# Side-chain swaps in a minibinder against a DUF1330 protein

The target is a DUF1330 domain-containing protein from Actinomycetes.

Target sequence: MTAYLFSEIVTHDPTLLDEYRTIARKAVAEFGGSYLVRNQIPEILEGTVGDDVKVVILGFDTLDAARAFYRSDTYAPAIDVAAKCMSRRILIVDGGD

Starting binder sequence: SLEELIEEFFMDLGRRRLNEAAERGEDLYDTMFEVEDAIFDFYPENGLDTTNKPAFMERFSKEKRERIAELKAQQ

Computed backbone of the complex, before any changes:
């Protein structure tokens, strides 16, 4: 089963992005995640999405792997960095079969 | 197809770069992500069809993580 982590990101301080990426990429790899979409500007067809939003989509083998990634000690420092430099809306979803 | 040739090019590049990084004692995950960055940049720079790109990135990531595990077991 495939699960997805969907992020809408607005970056306020780009000077911290390399620090965030270094930590986040290692955590993604540790939990078997894959970057499917990286920092793409969405085409907004309907609904309200903030200005300057970029989208990241991660794929995981299972919903539990996506949960473990987000809750992990490995990812926690990246959450602390993100709180300093970006606003995020993060969802996980079962991709179904 | 051109898409399949491009995908096989990046699969081979990732393999070669990981082998080289292991020989040099460089960080293997950083090496994999540098190749992923190159893939993500290549498609828009060349106007390529992105329909299958998410599936390719999943395959690339899984195969390279497996290769990294192999290389670490050899060290």
């Amino acid at each position: 089963m495939t699960a997805y982590l969907f992020s809408e990101i607005v970056t306020h301080d780009p000077t911290l992005l390399d620090e965030y990426r270094t930590i986040a990429r290692k955590a993604v790899a540790e939990f078997g995640g894959s970057y499917l979409v990286r920092n793409q500007i969405p085409e907004i067809l309907e609904g309200t999405v903030g200005d300057d939003v970029k989208v990241v989509i991660l794929g995981f083998d299972t919903l539990d792997a996506a949960r473990a990634f987000y809750r992990s000690d490995t990812y926690a420092p990246a959450i602390d960095v993100a709180a300093k430099c970006m606003s995020r809306r993060i969802l996980i979803v079962d991709g179904g079969d | 197809s051109l898409e399949e040739l491009i995908e096989e090019f990046f699969m081979d590049l990732g393999r070669r770069r990981l082998n080289e990084a292991a020989e040099r004692g460089e960080d293997l995950y950083d090496t994999m992500f540098e190749v992923e960055d190159a893939i993500f940049d290549f498609y828009p720079e060349n106007g390529l069809d992105t329909t299958n790109k998410p599936a390719f990135m999943e395959r690339f990531s899984k195969e390279k993580r497996e290769r990294i595990a192999e290389l670490k077991a050899q060290q």

Every structure here is predicted, and every verdict on binding is computed from those structures rather than measured.

## 1. D27N+D37E+R65P

Q: The binder's loop residue D27 forms a salt bridge with target K26, and D37 in helix 2 pairs with target R25 and R38. R65 in helix 3 touches target A29 and hydrogen-bonds to G32, G33 and S34. What does D27N+D37E+R65P do?

A: The variant is predicted to bind far worse, and the starting design remains the parent sequence. No reliable complex emerges. Proline cannot replace arginine's hydrogen bonds and may distort the helix, though the other swaps could contribute.

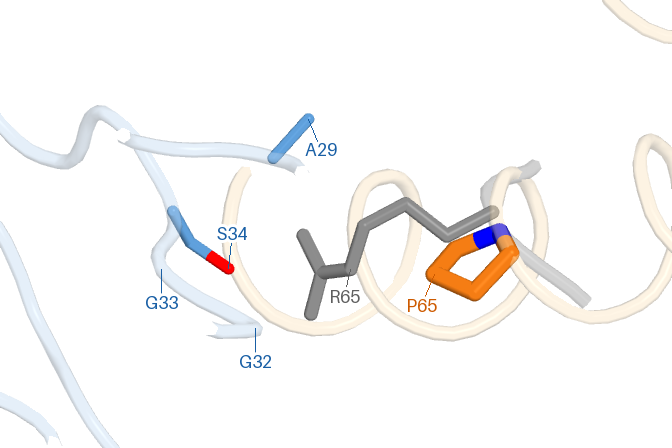
R65P overlaid on the parent's pose near target A29, G32, G33 and S34, with the old side chain gray, the new one orange and target residues blue. Dashes in these pictures mark polar contacts in a single prediction; the text follows the consensus of the predictions, so the two can differ.

## 2. F40W+M57F+K62F

Q: Binder F40 in helix 2 rests against target Y35 and R38. In helix 3, M57 grazes target Y35 and L36, while K62 pairs with target D61. How does F40W+M57F+K62F fare?

A: Predicted affinity falls sharply, and the binder's placement becomes uncertain. Larger rings may crowd the surface around target Y35, and phenylalanine cannot keep lysine's salt bridge.

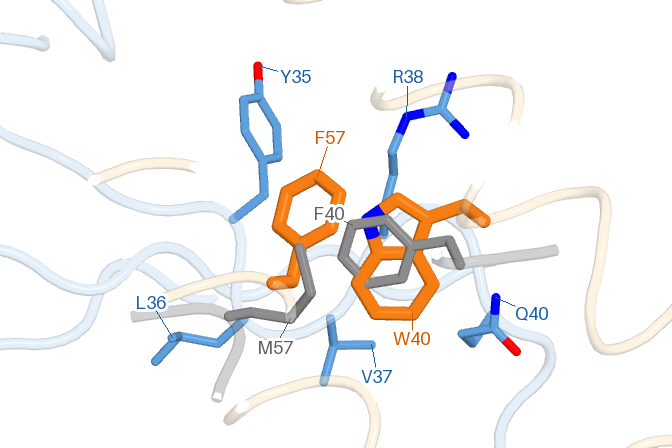
F40W and M57F beside target Y35, L36, V37, R38 and Q40.

## 3. Y29W+D41S+P54R

Q: In the binder's helix 2, Y29 lies against target A29 and D41 forms a salt bridge with target R38. P54 in helix 3 brushes target L36. What follows from Y29W+D41S+P54R?

A: This variant badly underperforms in silico, leaving no trustworthy contacts to inspect. Losing the negative charge beside target R38 is a plausible cause, as is adding arginine near an already basic surface.

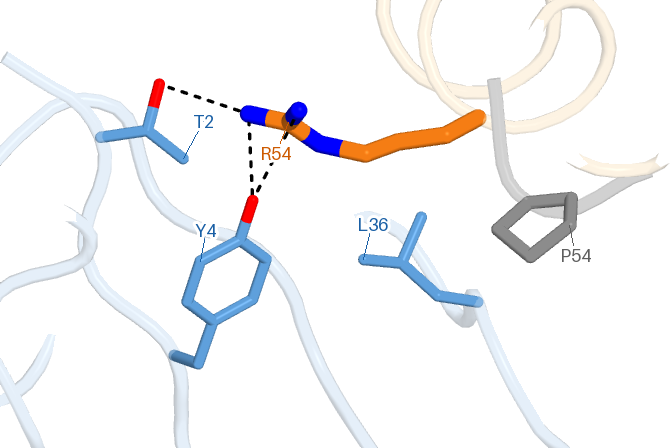
P54R with target T2, Y4 and L36.

## 4. Y29W+F33L+F40Y

Q: Binder Y29, F33 and F40 form an aromatic stripe along helix 2, with F33 contacting target R25, A29 and Y35. What happens with Y29W+F33L+F40Y?

A: The modelled interface deteriorates severely, and no dependable arrangement is found. The swaps look conservative, but each alters size or shape, which suggests that hydrophobic character alone is insufficient along this stripe.

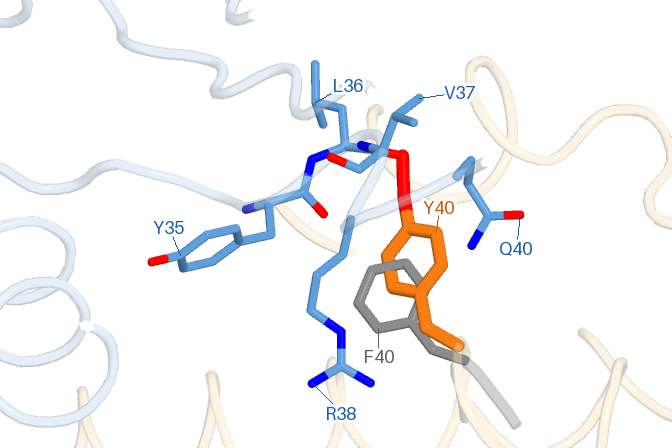
F40Y next to target Y35, L36, V37, R38 and Q40.

## 5. E36D+D37R+D41Y

Q: Helix 2 also carries acids: E36 skims target Y35, while D37 and D41 both pair with target R38. How does E36D+D37R+D41Y compare with the parent sequence?

A: Predicted binding is greatly reduced. Although the new geometry is unresolved, electrostatics offers a likely explanation: the target's arginines lose their acidic partners and would face a positive charge instead.

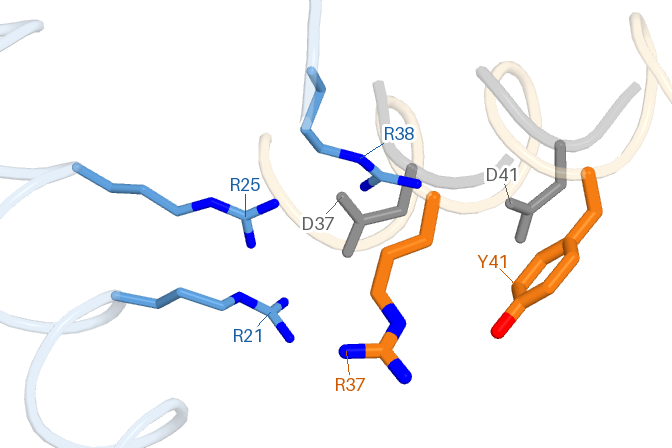
D37R and D41Y superimposed on the parent's pose, with target R21, R25 and R38.

## 6. D27V+Y29F+K62L

Q: Binder D27 and K62 form salt bridges with target K26 and D61, respectively, and binder Y29 covers target A29. What comes of making these positions more hydrophobic with D27V+Y29F+K62L?

A: The variant is predicted to bind worse, though the drop is smaller than the earlier ones. Its docking is uncertain. Lost charge pairing could be responsible, but that cannot be separated from removal of the tyrosine hydroxyl.

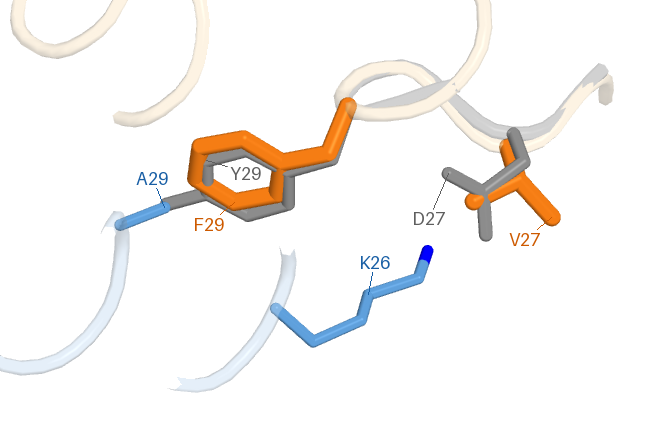
Y29F and D27V placed on the parent's pose near target K26 and A29.

## 7. D27Q+Y29A+D37Y

Q: Binder D27, Y29 and D37 all reach one target helix, at K26, A29 and R25, respectively. Where does D27Q+Y29A+D37Y lead?

A: Predicted affinity drops steeply, with no well-defined complex. Alanine probably gives up the contact that the ring supplies, while tyrosine at binder position 37 offers no charge to target R25 and R38.

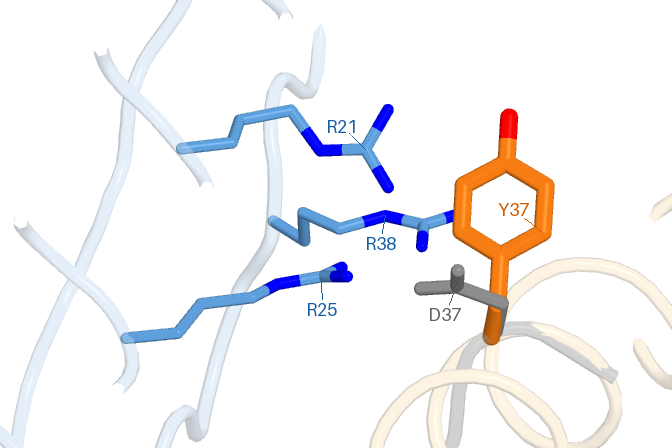
D37Y overlaid on the parent's pose among target R21, R25 and R38.

## 8. Y29K+F40A+E58D

Q: Binder Y29 meets target A29, F40 meets target Y35 and R38, and E58 in helix 3 lightly contacts target S34 and L36. What is the effect of Y29K+F40A+E58D?

A: In silico, it underperforms by a wide margin and cannot be placed reliably. Both aromatic side chains disappear together, so a loss of buried nonpolar surface is a reasonable inference.

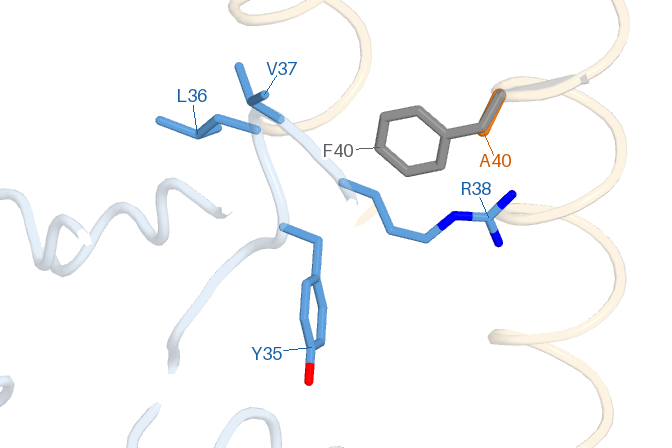
F40A set on the parent's pose against target Y35, L36, V37 and R38.

## 9. F40I+P54A+S61A

Q: Binder S61 in helix 3 hydrogen-bonds to target S34, close to the stretch that binder F40 and P54 touch. How does the design respond to F40I+P54A+S61A?

A: Binding is predicted to be much worse, and the contacts are unresolved. Alanine lacks serine's hydroxyl, and branched isoleucine may fit the target strand less well than a flat ring does.

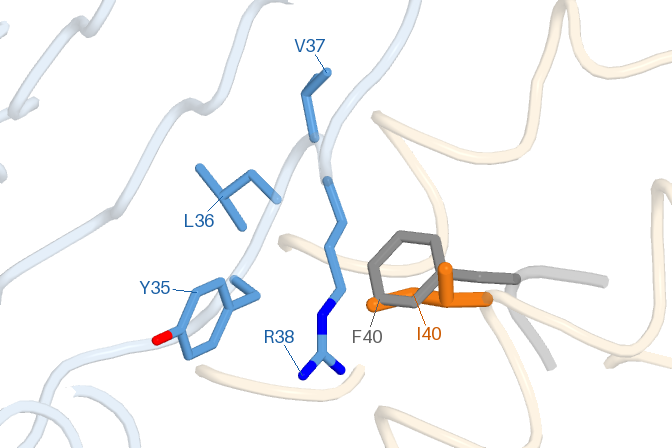
F40I alongside target Y35, L36, V37 and R38.

## 10. E36L+F40V+M57D

Q: Binder E36, F40 and M57 surround target Y35, although only F40 makes substantial contact. What about E36L+F40V+M57D?

A: Predicted binding is strongly reduced, with no credible pose, so the parent sequence is still the starting design. Valine may be too short to replace the ring, and aspartate would bring a charge near nonpolar target L36.

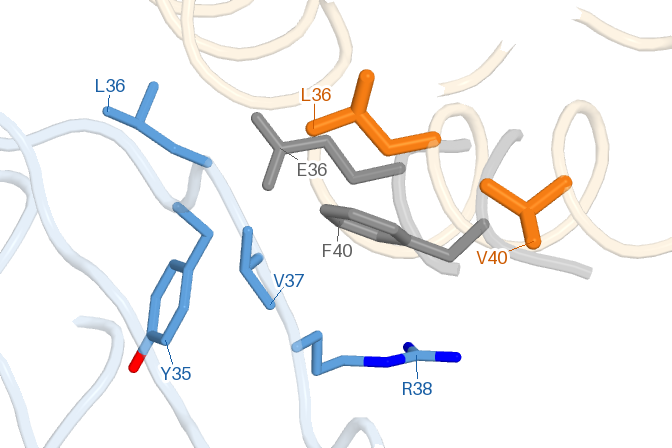
F40V and E36L mapped onto the parent's pose beside target Y35, L36, V37 and R38.

## 11. L5A+Y29F+M32K

Q: Binder L5 in helix 1 and M32 in helix 2 make no consistent contact with the target, whereas Y29 sits against target A29. What does L5A+Y29F+M32K do?

A: Predicted affinity rises greatly, and this variant becomes the parent sequence. Binder F29 keeps the contact with target A29, while A5 and K32 still have no regular partner. Elsewhere, binder F33 gains contact with target V28, and binder D27 loses its salt bridge to target K26.

Helix 2 may settle more snugly against the target helix, but the contacts explain so large a gain only partly, and no single swap can take the credit. Y29F also appears in variant 6, so the accompanying swaps evidently matter.

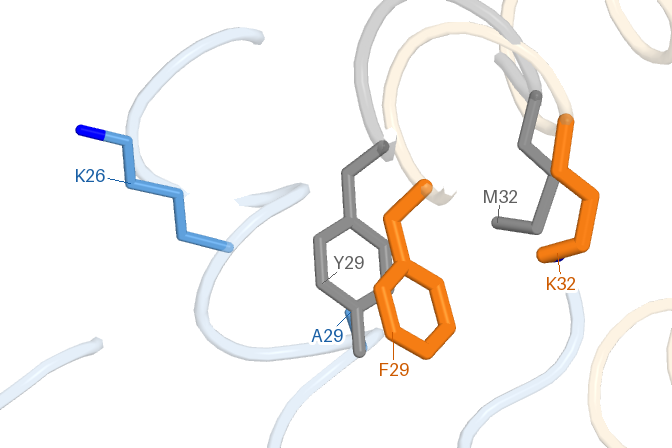
Y29F and M32K with target K26 and A29.

## 12. P44A+E58W+Q74A

Q: In the new parent sequence, E58 touches target M1 and L36 and hydrogen-bonds to the M1 backbone. Binder P44 in helix 2 and Q74 in helix 3 have no persistent target contacts. How does P44A+E58W+Q74A fare?

A: The modelled interface improves, and all three swaps join the parent sequence. Binder W58 spreads across target T2, S34, L36, G59 and F60, while neither alanine engages the target. The broad indole ring plausibly buries more of the sheet than glutamate can, although removing a helical proline may also help.

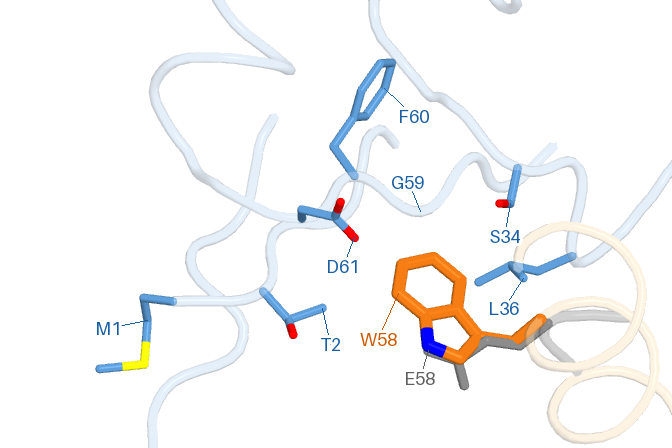
E58W amid target M1, T2, S34, L36, G59, F60 and D61.

## 13. E3R+R15Y+K53L

Q: Binder E3 and R15 in helix 1 lack regular target partners, and K53 in helix 3 only grazes target Q40. What happens with E3R+R15Y+K53L?

A: The variant is predicted to bind far worse and has no dependable placement. The parent's contacts do not explain this. Altered charges might disturb the binder's own helical bundle, but that is conjecture.

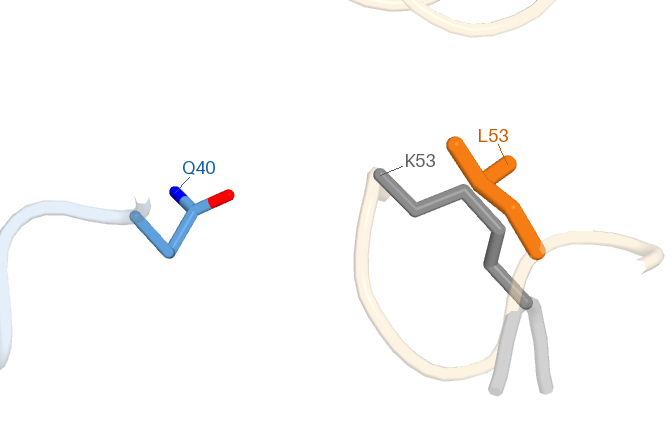
K53L overlaid on the parent's pose near target Q40.

## 14. D37Y+F40Y+R65Y

Q: Binder D37 pairs with target R25 and R38, and F40 now lies along target Y35 through R38. Binder R65 rests on target G32 and hydrogen-bonds to the G33 backbone and S34. What results from D37Y+F40Y+R65Y?

A: Predicted affinity falls a long way, and the complex is poorly defined. Tyrosine can form hydrogen bonds, but it probably replaces neither aspartate's charge nor arginine's flexible reach toward the target backbone.

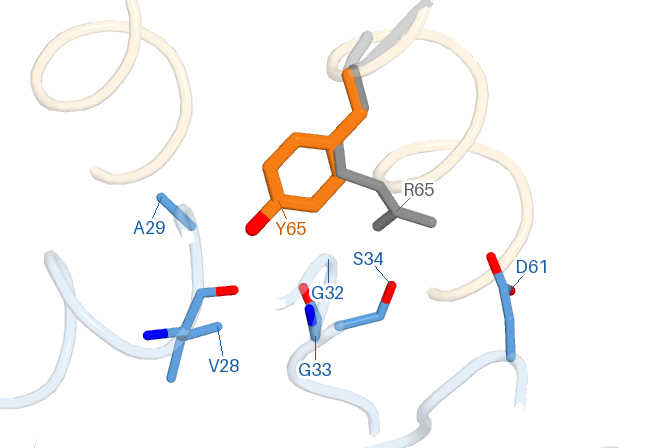
R65Y superimposed on the parent's pose, with target V28, A29, G32, G33, S34 and D61.

## 15. F33K+P54A+R65P

Q: Binder F33 nestles among target R25, V28, A29 and Y35, P54 brushes target L36 and V37, and R65 engages the target's G32–G33 loop. How does F33K+P54A+R65P perform?

A: It underperforms heavily in silico, without a convincing docked structure. Lysine would put a positive charge in a largely nonpolar site beside target R25, and proline may disrupt helix 3 as well as the loop contacts.

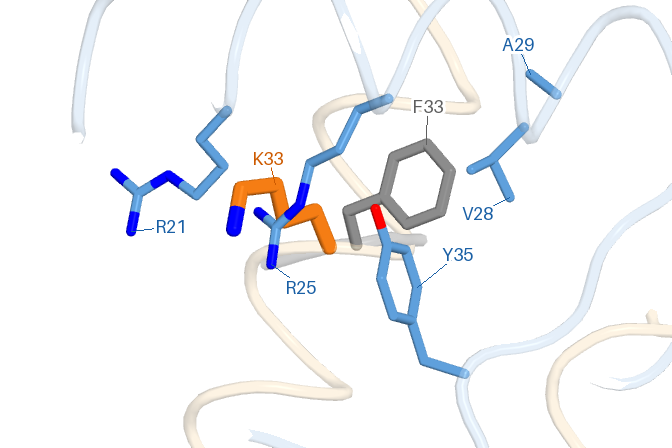
F33K placed on the parent's pose among target R21, R25, V28, A29 and Y35.

## 16. F29Y+F33E+R65S

Q: Binder F29 and F33 share target A29, F33 also touches target R25, and R65 reaches target G33 and S34. What does F29Y+F33E+R65S bring?

A: The modelled interface deteriorates drastically, and new contacts cannot be assigned. Glutamate could in principle pair with target R25, yet variants with either charge at binder position 33 lose ground, consistent with a need for the ring. The shorter serine and restored hydroxyl may share the blame.

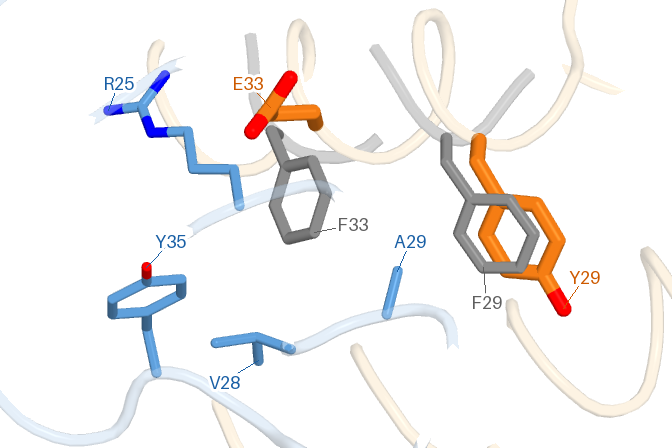
F33E and F29Y beside target R25, V28, A29 and Y35.

## 17. E36S+F40I+R65H

Q: Binder E36 skims target Y35, F40 covers the strand there, and R65 hydrogen-bonds to target G33 and S34. Where does E36S+F40I+R65H leave the design?

A: Predicted binding is much reduced, and the pose is uncertain. Histidine is shorter than arginine and usually neutral, so it may miss those hydrogen bonds. F40I, shared with variant 9, is another suspect.

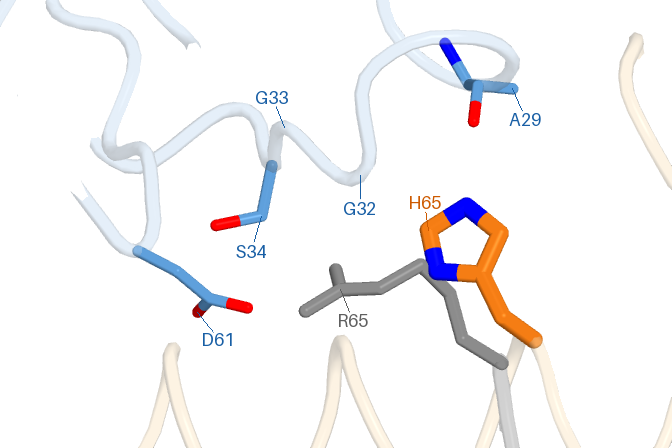
R65H near target A29, G32, G33, S34 and D61.

## 18. A55E+W58R+E63R

Q: In the binder's helix 3, W58 covers the target patch around L36 and G59, while A55 and E63 make no lasting contact. What follows from A55E+W58R+E63R?

A: Predicted affinity falls sharply, no reliable complex appears, and the parent sequence stands. Flexible, charged arginine is probably a poor substitute for indole on this patch, though the other charge changes prevent a clean attribution.

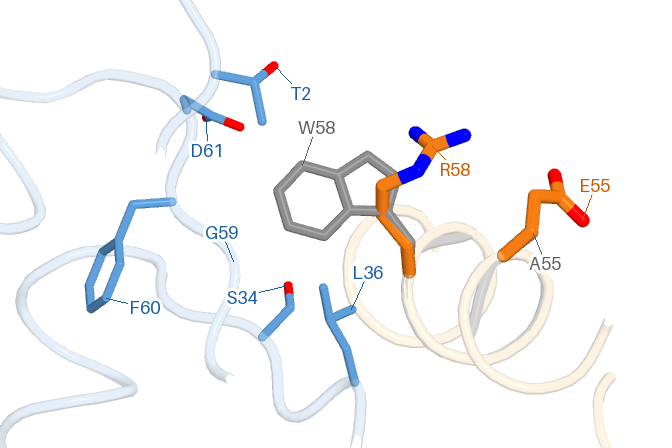
W58R and A55E overlaid on the parent's pose, with target T2, S34, L36, G59, F60 and D61.

## What the target asks of a binder

The best design is variant 12, which carries L5A+Y29F+M32K+P44A+E58W+Q74A. It is predicted to bind far better than the starting design, and its interface is modelled with confidence.

Final sequence: SLEEAIEEFFMDLGRRRLNEAAERGEDLFDTKFEVEDAIFDFYAENGLDTTNKPAFMWRFSKEKRERIAELKAAQ

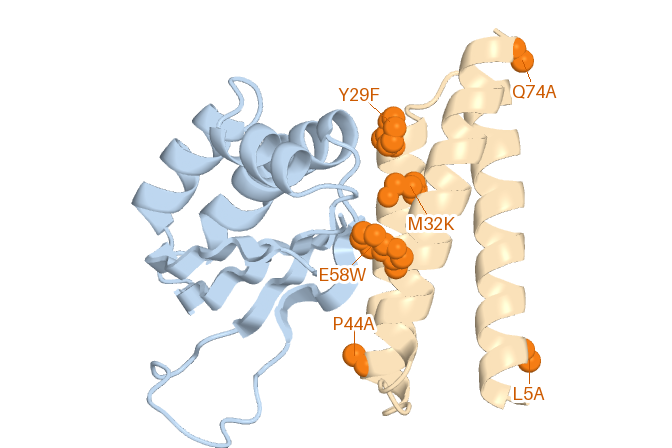
The whole final complex, with the target pale blue, the binder pale orange and side chains that differ from the start as orange spheres.

The predictions favor an aromatic stripe on binder helix 2: phenylalanine at 29 and 33 against the target helix around A29, and at 40 along the target strand from Y35 to R38. Beside it they favor acids, with binder D37 facing target R25 and R38, and binder D41 also pairing with R38. The salt bridge to target K26 appears dispensable.

On binder helix 3, the preferred design places tryptophan at 58 over the target sheet and a small hydroxyl at 61 beside target S34. Lysine at 62 pairs with target D61, and arginine at 65 hydrogen-bonds to the target's G33 backbone and S34.

Because the swaps come in groups, each individual preference is an inference. Taken together, the predictions argue against shrinking, enlarging or charging the aromatic positions, removing the acids opposite the target's arginines, or replacing binder R65, particularly with a helix-breaking proline. They also caution against assuming that charged residues outside the main interface can be changed freely.